A nanobody against a DUF7344 protein, mutation by mutation

The starting design was a nanobody that sat with all three of its binding loops, the CDRs, against a largely helical face of the DUF7344 domain-containing protein from Halomicroarcula marina. All structures and binding effects here were computed predictions, not experimental findings.

Target: MTNGLSRTEQYSLLSSPERRATMHALAGRTSSVALADLAATLVEDDRWPSDDDGDRRIAATLHHIHLPKMDAVDIIDYDADANVVDPVPEAARATDSPR

Starting binder: QVQLVESGGGLAKPGGSLRLSCVATGTIGLILDMGWYRQAPGKDRELVAEIEADGDTKYADSVKGRFTISRDDAKNAVYLQMSDLKSEDTAVYYCNINLFVRRGGTWVGDSYWGQGTRVTVSS

Folding the sequences together gives this model.
């Protein structure tokens, strides 16, 4: 099973258009991303489900809802005090395969 | 690496039915959306139907009410039930799967396409 998620966890994670949009925005990144920069990326992203959300509203929603949920299942690491997302979680580094 | 195996195409009469199947195998990450596209001779490839991870569906206007897309996440499969087939449905149908995989320590979006299955509707 990818990243060790149960089927229930996968459905819960992927059922949110916001979390899907966030995964697309983080795709391919290997370095940490500030919450503000992530929100700025998403404000123009067609995948984000509300056209009228501004970057501050998106940042608040990510901070309080989506990033904690994604962190809990080890898709990313979120430092809520620093407002920084690491797209390569510590758990993934411990199990990294040869490339 | 993901491989897509399509089946269910063939010859049908107008008004008939076919069911296309597409099963993904290999190192499958997190499947986001799955879909069916078609390409008739001399035409561009067009979307037929798409189904997202939350079950939300989209259809081309030309197939609404006649085709139904569904997915089975336990089997990593997507299906297209085609009913009330018309000659203009004649095309090669392609399965498409969009997913996220962990590659080189990072998440990467990737898109996979089937080899295509021919559907021919003629009397």
């Amino acid at each position: 099973m990818t990243n060790g998620l149960s089927r229930t966890e996968q459905y819960s994670l992927l059922s949110s258009p916001e979390r899907r949009a966030t995964m697309h925005a983080l795709a391919g990144r290997t370095s940490s991303v500030a919450l503000a920069d992530l929100a700025a990326t998403l404000v123009e992203d067609d995948r984000w489900p509300s056209d009228d959300d501004g970057d501050r509203r998106i940042a608040a929603t990510l901070h309080h809802i989506h990033l904690p949920k994604m962190d809990a299942v080890d898709i990313i690491d979120y430092d809520a005090d620093a407002n920084v997302v690491d797209p390569v979680p510590e758990a993934a580094r411990a199990t990294d395969s040869p490339r | 690496q993901v491989q897509l195996v399509e089946s269910g195409g063939g010859l049908a009469k107008p008004g008939g039915s076919l069911r296309l199947s597409c099963v993904a195998t290999g190192t499958i990450g997190l499947i986001l959306d799955m879909g069916w596209y078609r390409q008739a001779p001399g035409k561009d490839r067009e979307l037929v139907a798409e189904i997202e991870a939350d079950g939300d569906t989209k259809y081309a206007d030309s197939v609404k009410g006649r085709f139904t897309i569904s997915r089975d996440d336990a089997k990593n499969a997507v299906y297209l039930q085609m009913s009330d087939l018309k000659s203009e449905d004649t095309a090669v149908y392609y399965c498409n799967i969009n997913l996220f995989v962990r590659r080189g320590g990072t998440w990467v979006g990737d898109s996979y396409w089937g080899q295509g299955t021919r559907v021919t509707v003629s009397s």

Residues are numbered sequentially along each chain, not by an antibody scheme. In CDR1, L30 rested against target Q10 and L14, and L32 against target H24. In CDR2, A53 met target L14, while E52 and D54 formed salt bridges with target R20. In CDR3, F100 lay on target M23 and A27, T106 on target V88, and W107 on target N3 and I75. Each new design was made from the best so far, the incumbent.

For F100L with G104D, the predicted binding verdict was strongly unfavorable. Leucine removed the aromatic ring from target M23 and A27, while aspartate replaced a CDR3 glycine that had no steady partner. The binder could not be placed reliably, so its new contacts were unknown.

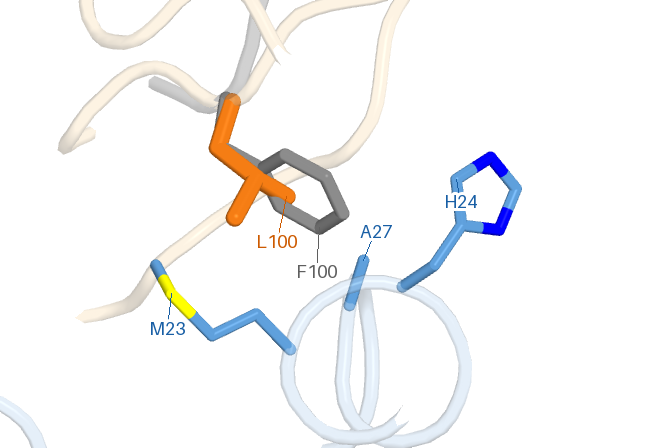
F100L beside target M23, H24 and A27, with the old side chain in gray, the new one in orange and the target's residues in blue. Here and below, any dashes link polar atoms that lie close in one sampled model; a bond that most other predictions lack is treated as absent in the text.

Next, G29A, I31N and D54E were examined. Predicted binding was greatly diminished, and no dependable pose emerged. The two CDR1 residues had only grazed the target, whereas D54 had paired with target R20. Glutamate keeps that charge on a longer arm, which may have fitted poorly, though the CDR1 mutations could equally have been responsible.

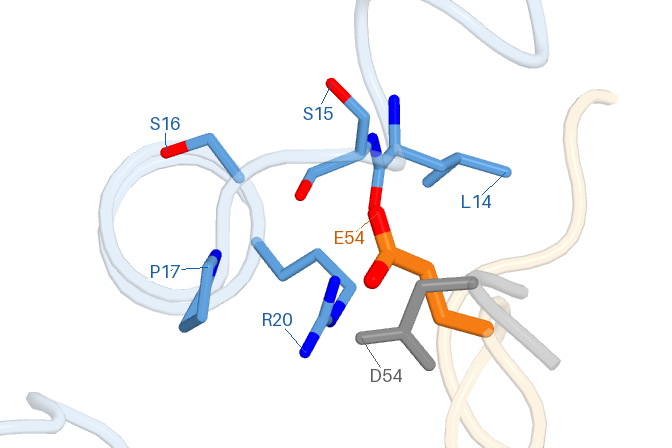
D54E near target L14, S15, P17 and R20.

In the L30I, D54N and R102H design, the modelled bond with the target was weaker than the incumbent's. Isoleucine moved the branch point of the side chain facing target Q10 and L14, and asparagine removed a charge opposite target R20. Binder R102 had only brushed the target. With the pose uncertain, the cause stayed open.

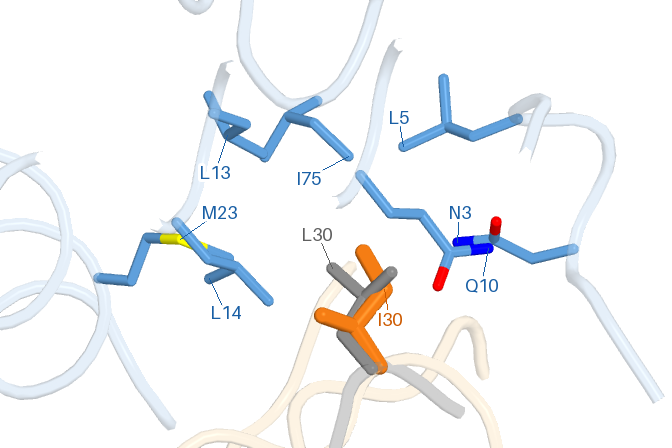
L30I among target Q10, L13, L14, M23 and I75.

If tested, F100I with R102E and T106E was expected to come out far behind the incumbent. It took the ring away from target M23 and A27 and added two acids to CDR3, one where threonine had met target V88. Burying a charge against valine is usually costly, but there was no trustworthy pose to confirm that explanation.

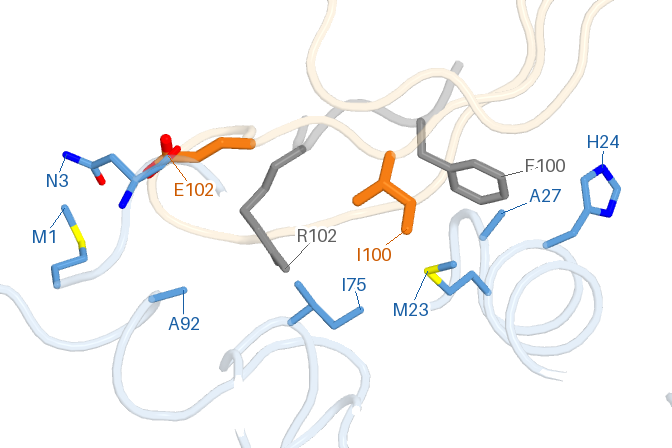
F100I and R102E with target N3, M23, A27, I75 and A92.

Given I31R, G104A and G105N, predicted binding dropped, and the binder's placement became uncertain. These positions had touched the target lightly at most, so their contacts did not explain the loss. Glycine permits backbone turns that other residues resist, and CDR3 may have needed that freedom.

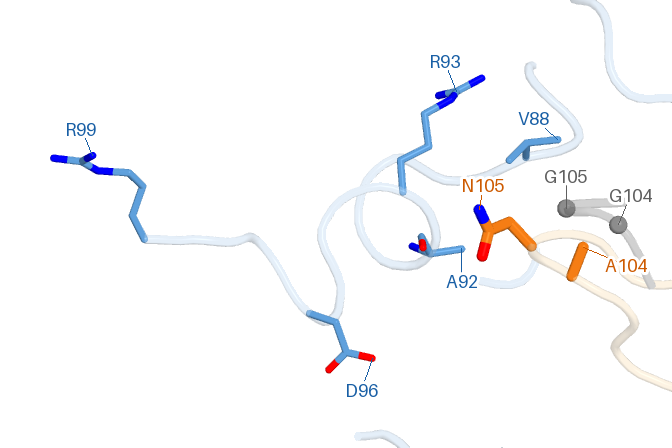
G105N and G104A near target V88, A92, R93 and R99.

For F100R with R102Y, the computed verdict was strongly unfavorable. Arginine put a charge where phenylalanine had covered the nonpolar target residues M23 and A27, a plausible mismatch, while tyrosine replaced a side chain with only glancing contacts. Again, no reliable pose was found.

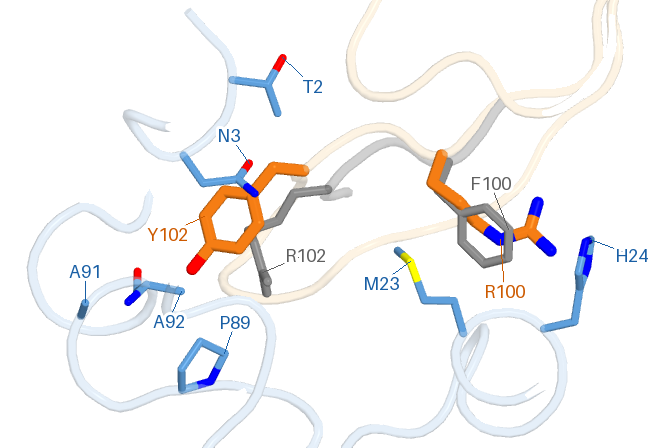
R102Y and F100R, laid onto the earlier design's pose, with target M23, H24, P89 and A92.

F100Y and R103Y were then examined, and predicted binding was enhanced. In a shifted pose, Y100 kept the contacts with target M23 and A27, reached target I75 and hydrogen-bonded to the backbone of M23. Position 103 had no steady contact before or after. Keeping the ring while adding a hydroxyl seemed the likelier benefit, though the mutations were not separated. Both passed into the new incumbent.

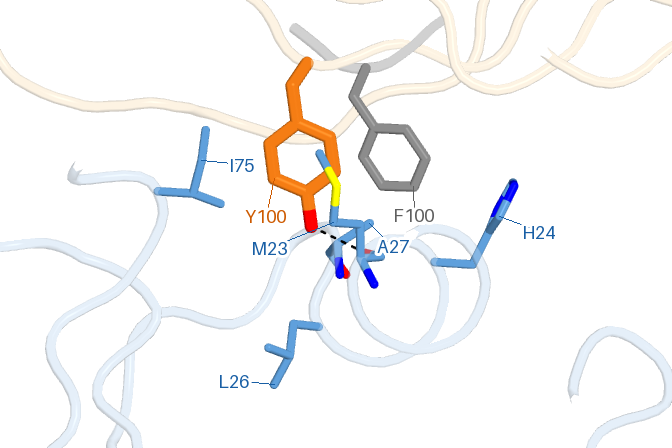
F100Y beside target M23, A27 and I75.

In the L32D and R102L design, the predicted bond was weaker than the incumbent's. Binder L32 had lain against target M23 and H24. As the pose shifted, D32 and its neighbor D33 formed salt bridges with target R20, and L102 met target P89. However, Y100 lost its hydrogen bond, and binder D33 and N98 let go of target H24. Those losses may have outweighed the new charge pairs.

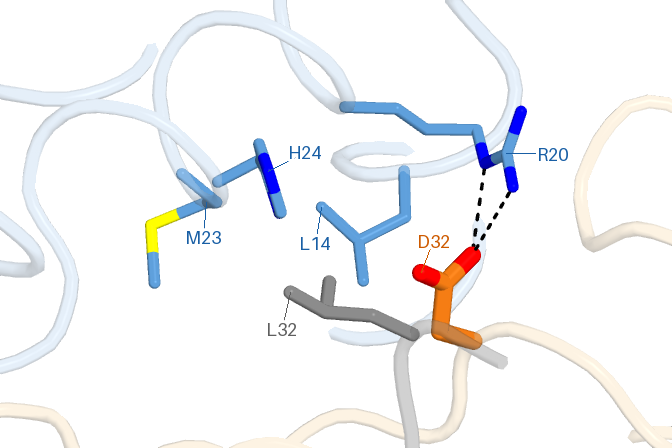
L32D among target L14, R20, M23 and H24.

Put to a test, D54N with Y100L and G109V was expected to finish far behind the incumbent. It removed a charge facing target R20, stripped position 100 of its ring and hydroxyl, and added bulk where glycine had skimmed target A27 and G28. Any of these could have hurt, and the new contacts could not be resolved.

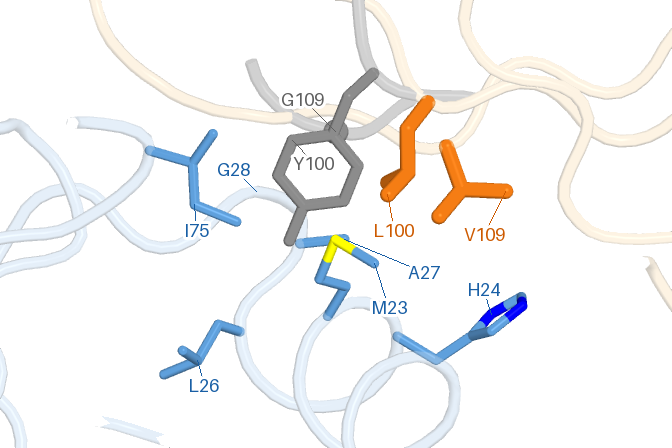
Y100L and G109V with target M23, A27, G28 and I75.

Given Y100L, Y103D and G105N, predicted binding fell steeply, with no convincing pose. Of the replaced residues, only Y100 had held the target steadily, at M23, A27 and I75. Another large loss with leucine there suggested that this patch preferred a broad, flat ring to a smaller greasy side chain.

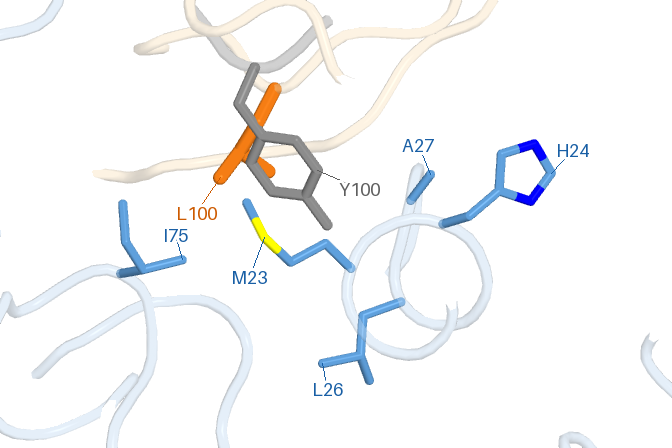
Y100L beside target M23, A27 and I75.

For I28D, Y100F and G109D, the predicted verdict was unfavorable. The pose shifted, and F100, lacking the hydrogen-bonding hydroxyl, sat on target M23 and H24. Binder D109 gained a hydrogen bond to target H24, while D28 hardly reached the target. Binder L30 lost target L5 and L14, and L32 traded target M23 for L14, so poorer CDR1 packing may have contributed.

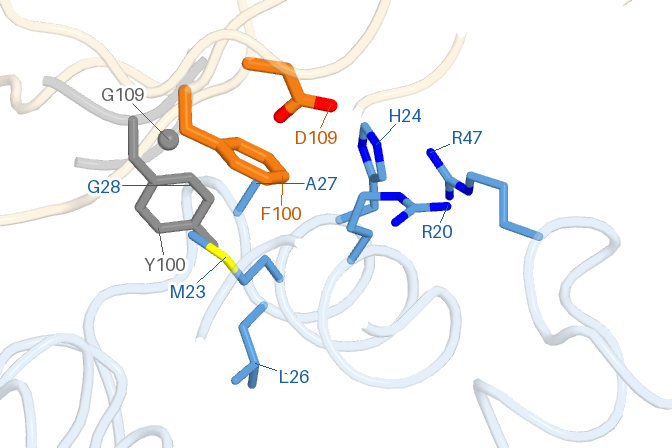
Y100F and G109D near target M23, H24, A27 and G28.

Next came L32D, Y100F and T106V, which enhanced predicted binding and were all carried forward. In a shifted pose, D32 exchanged leucine's nonpolar contacts for a salt bridge with target R20 and a hydrogen bond to target H24. F100 spread across target L14, M23, H24 and A27, and position 106 moved from target A92 to G28. Binder D33 also paired with target R20, and R102 hydrogen-bonded to the backbone of target D74. Both L32D and Y100F had appeared in losing designs, so their value probably depended on the accompanying residues and the pose.

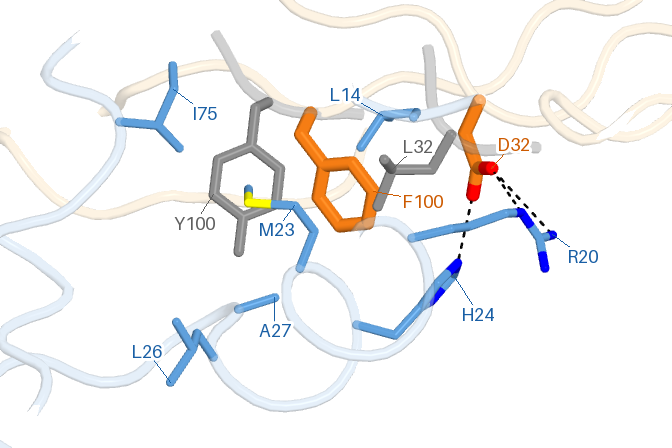
Y100F and L32D with target L14, R20, M23, H24 and A27.

In the A53P and G109L design, the modelled bond was stronger than the incumbent's, and both mutations were kept. Proline preserved alanine's contact with target L14 and added target R20, while L109 just grazed target H24 and F100 lost target A27. Proline's ring offers more nonpolar surface and may have steadied CDR2, although its effect was not isolated.

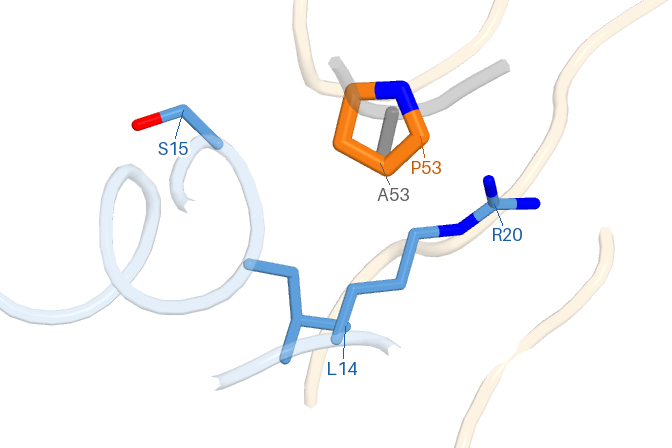
A53P beside target L14, S15 and R20.

If tested, D54N with R102L was expected to come out about level with the incumbent, which stayed in place. Binder position 54 now leaned on target S15 rather than R20, and asparagine kept that contact. Leucine gave up R102's hydrogen bonds to the backbone of target D74, I75 and P87, along with its contacts at P89 and A92. The contacts did not explain why this cost so little.

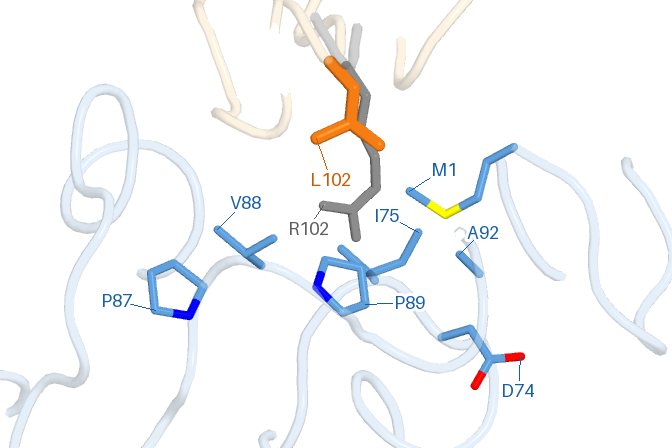
R102L near target D74, I75, P87, P89 and A92.

Given D54N and D110E, predicted binding stayed about level, and neither was adopted. N54 again rested on target S15, binder position 110 had no steady partner either way, and R102 lost its hydrogen bond to target P87. In this pose, the charge at binder position 54 appeared dispensable.

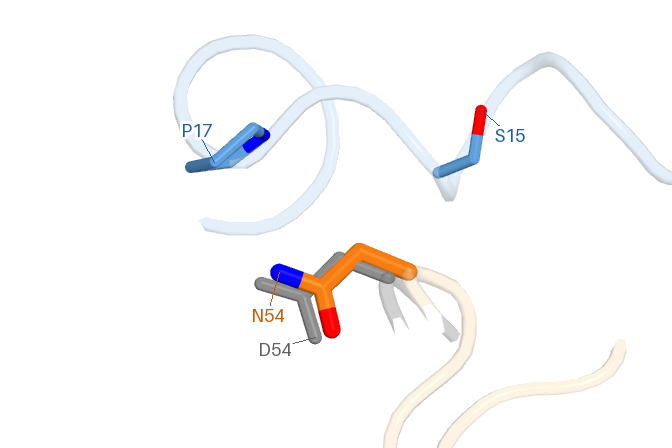
D54N beside target S15 and P17.

For P53T with F100Y, the computed verdict was unfavorable. Threonine hydrogen-bonded to the backbone of target L14 but lost proline's contact with target R20. Tyrosine covered target L14 and M23 but left H24, and did not recover its earlier hydrogen bond. Binder D32 also lost its bond to target H24, and E52 its packing against target R20, suggesting a looser fit around those two residues.

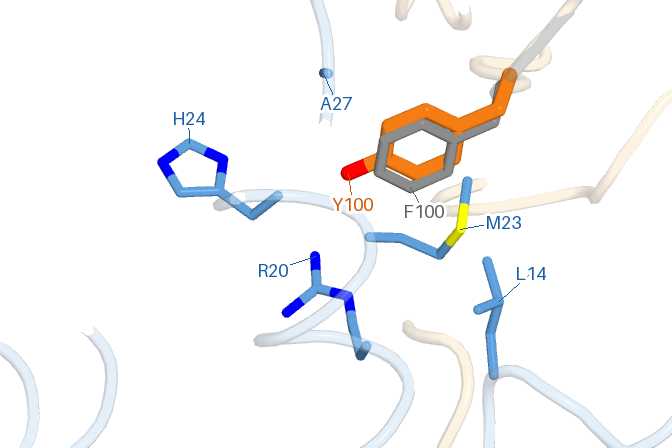
F100Y among target L14, R20, M23 and H24.

When D32N and P53A were examined, predicted binding was greatly diminished. Neutral N32 only brushed target L14, R20 and H24, losing aspartate's salt bridge and hydrogen bond, and A53 kept only target L14. Binder D33 lost its bridge to target R20, although D54 gained one. Since earlier incumbents had carried A53, the lost charge was the likelier main cause, but both mutations may have mattered.

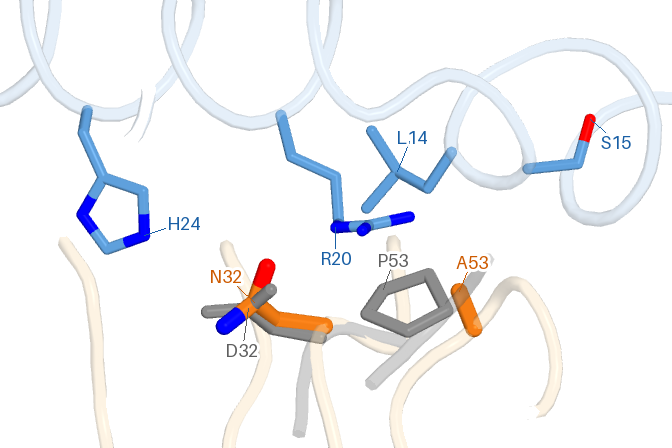
P53A and D32N with target L14, S15, R20 and H24.

The best design overall was the one that added A53P and G109L. It differed from the start by L32D, A53P, R103Y, T106V and G109L, with position 100 back at phenylalanine. It was predicted to bind far better than the starting design, with moderate confidence in the modelled interface.

Final binder: QVQLVESGGGLAKPGGSLRLSCVATGTIGLIDDMGWYRQAPGKDRELVAEIEPDGDTKYADSVKGRFTISRDDAKNAVYLQMSDLKSEDTAVYYCNINLFVRYGGVWVLDSYWGQGTRVTVSS

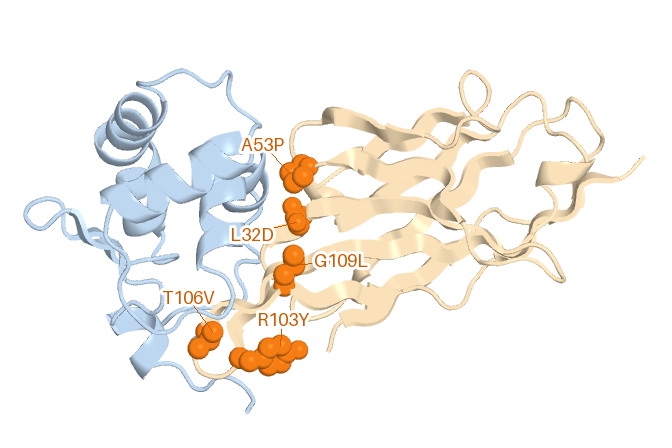
The whole final complex, with the target in pale blue, the binder in pale orange and the side chains that differ from the start as orange spheres.

Against this target, the predictions favored acids around target R20 and nonpolar cover over target L14, M23 and I75. Binder D32, D33 and E52 supplied the acids, with D32 also reaching target H24 and E52 target R47. Binder L30, P53, F100 and W107 supplied the cover, and V106 and W107 met the target's loop at G28. Binder R102 reached the target's backbone, yet a design with leucine there and asparagine at 54 scarcely changed predicted binding.

The most consistent preference was for an aromatic ring at binder position 100, with phenylalanine apparently suiting the final pose. Every design with leucine, isoleucine or arginine there was predicted to fare far worse, though each carried other mutations too. More tentatively, the predictions argued against neutralizing binder D32, giving up P53, or replacing the glycines at 104 and 105.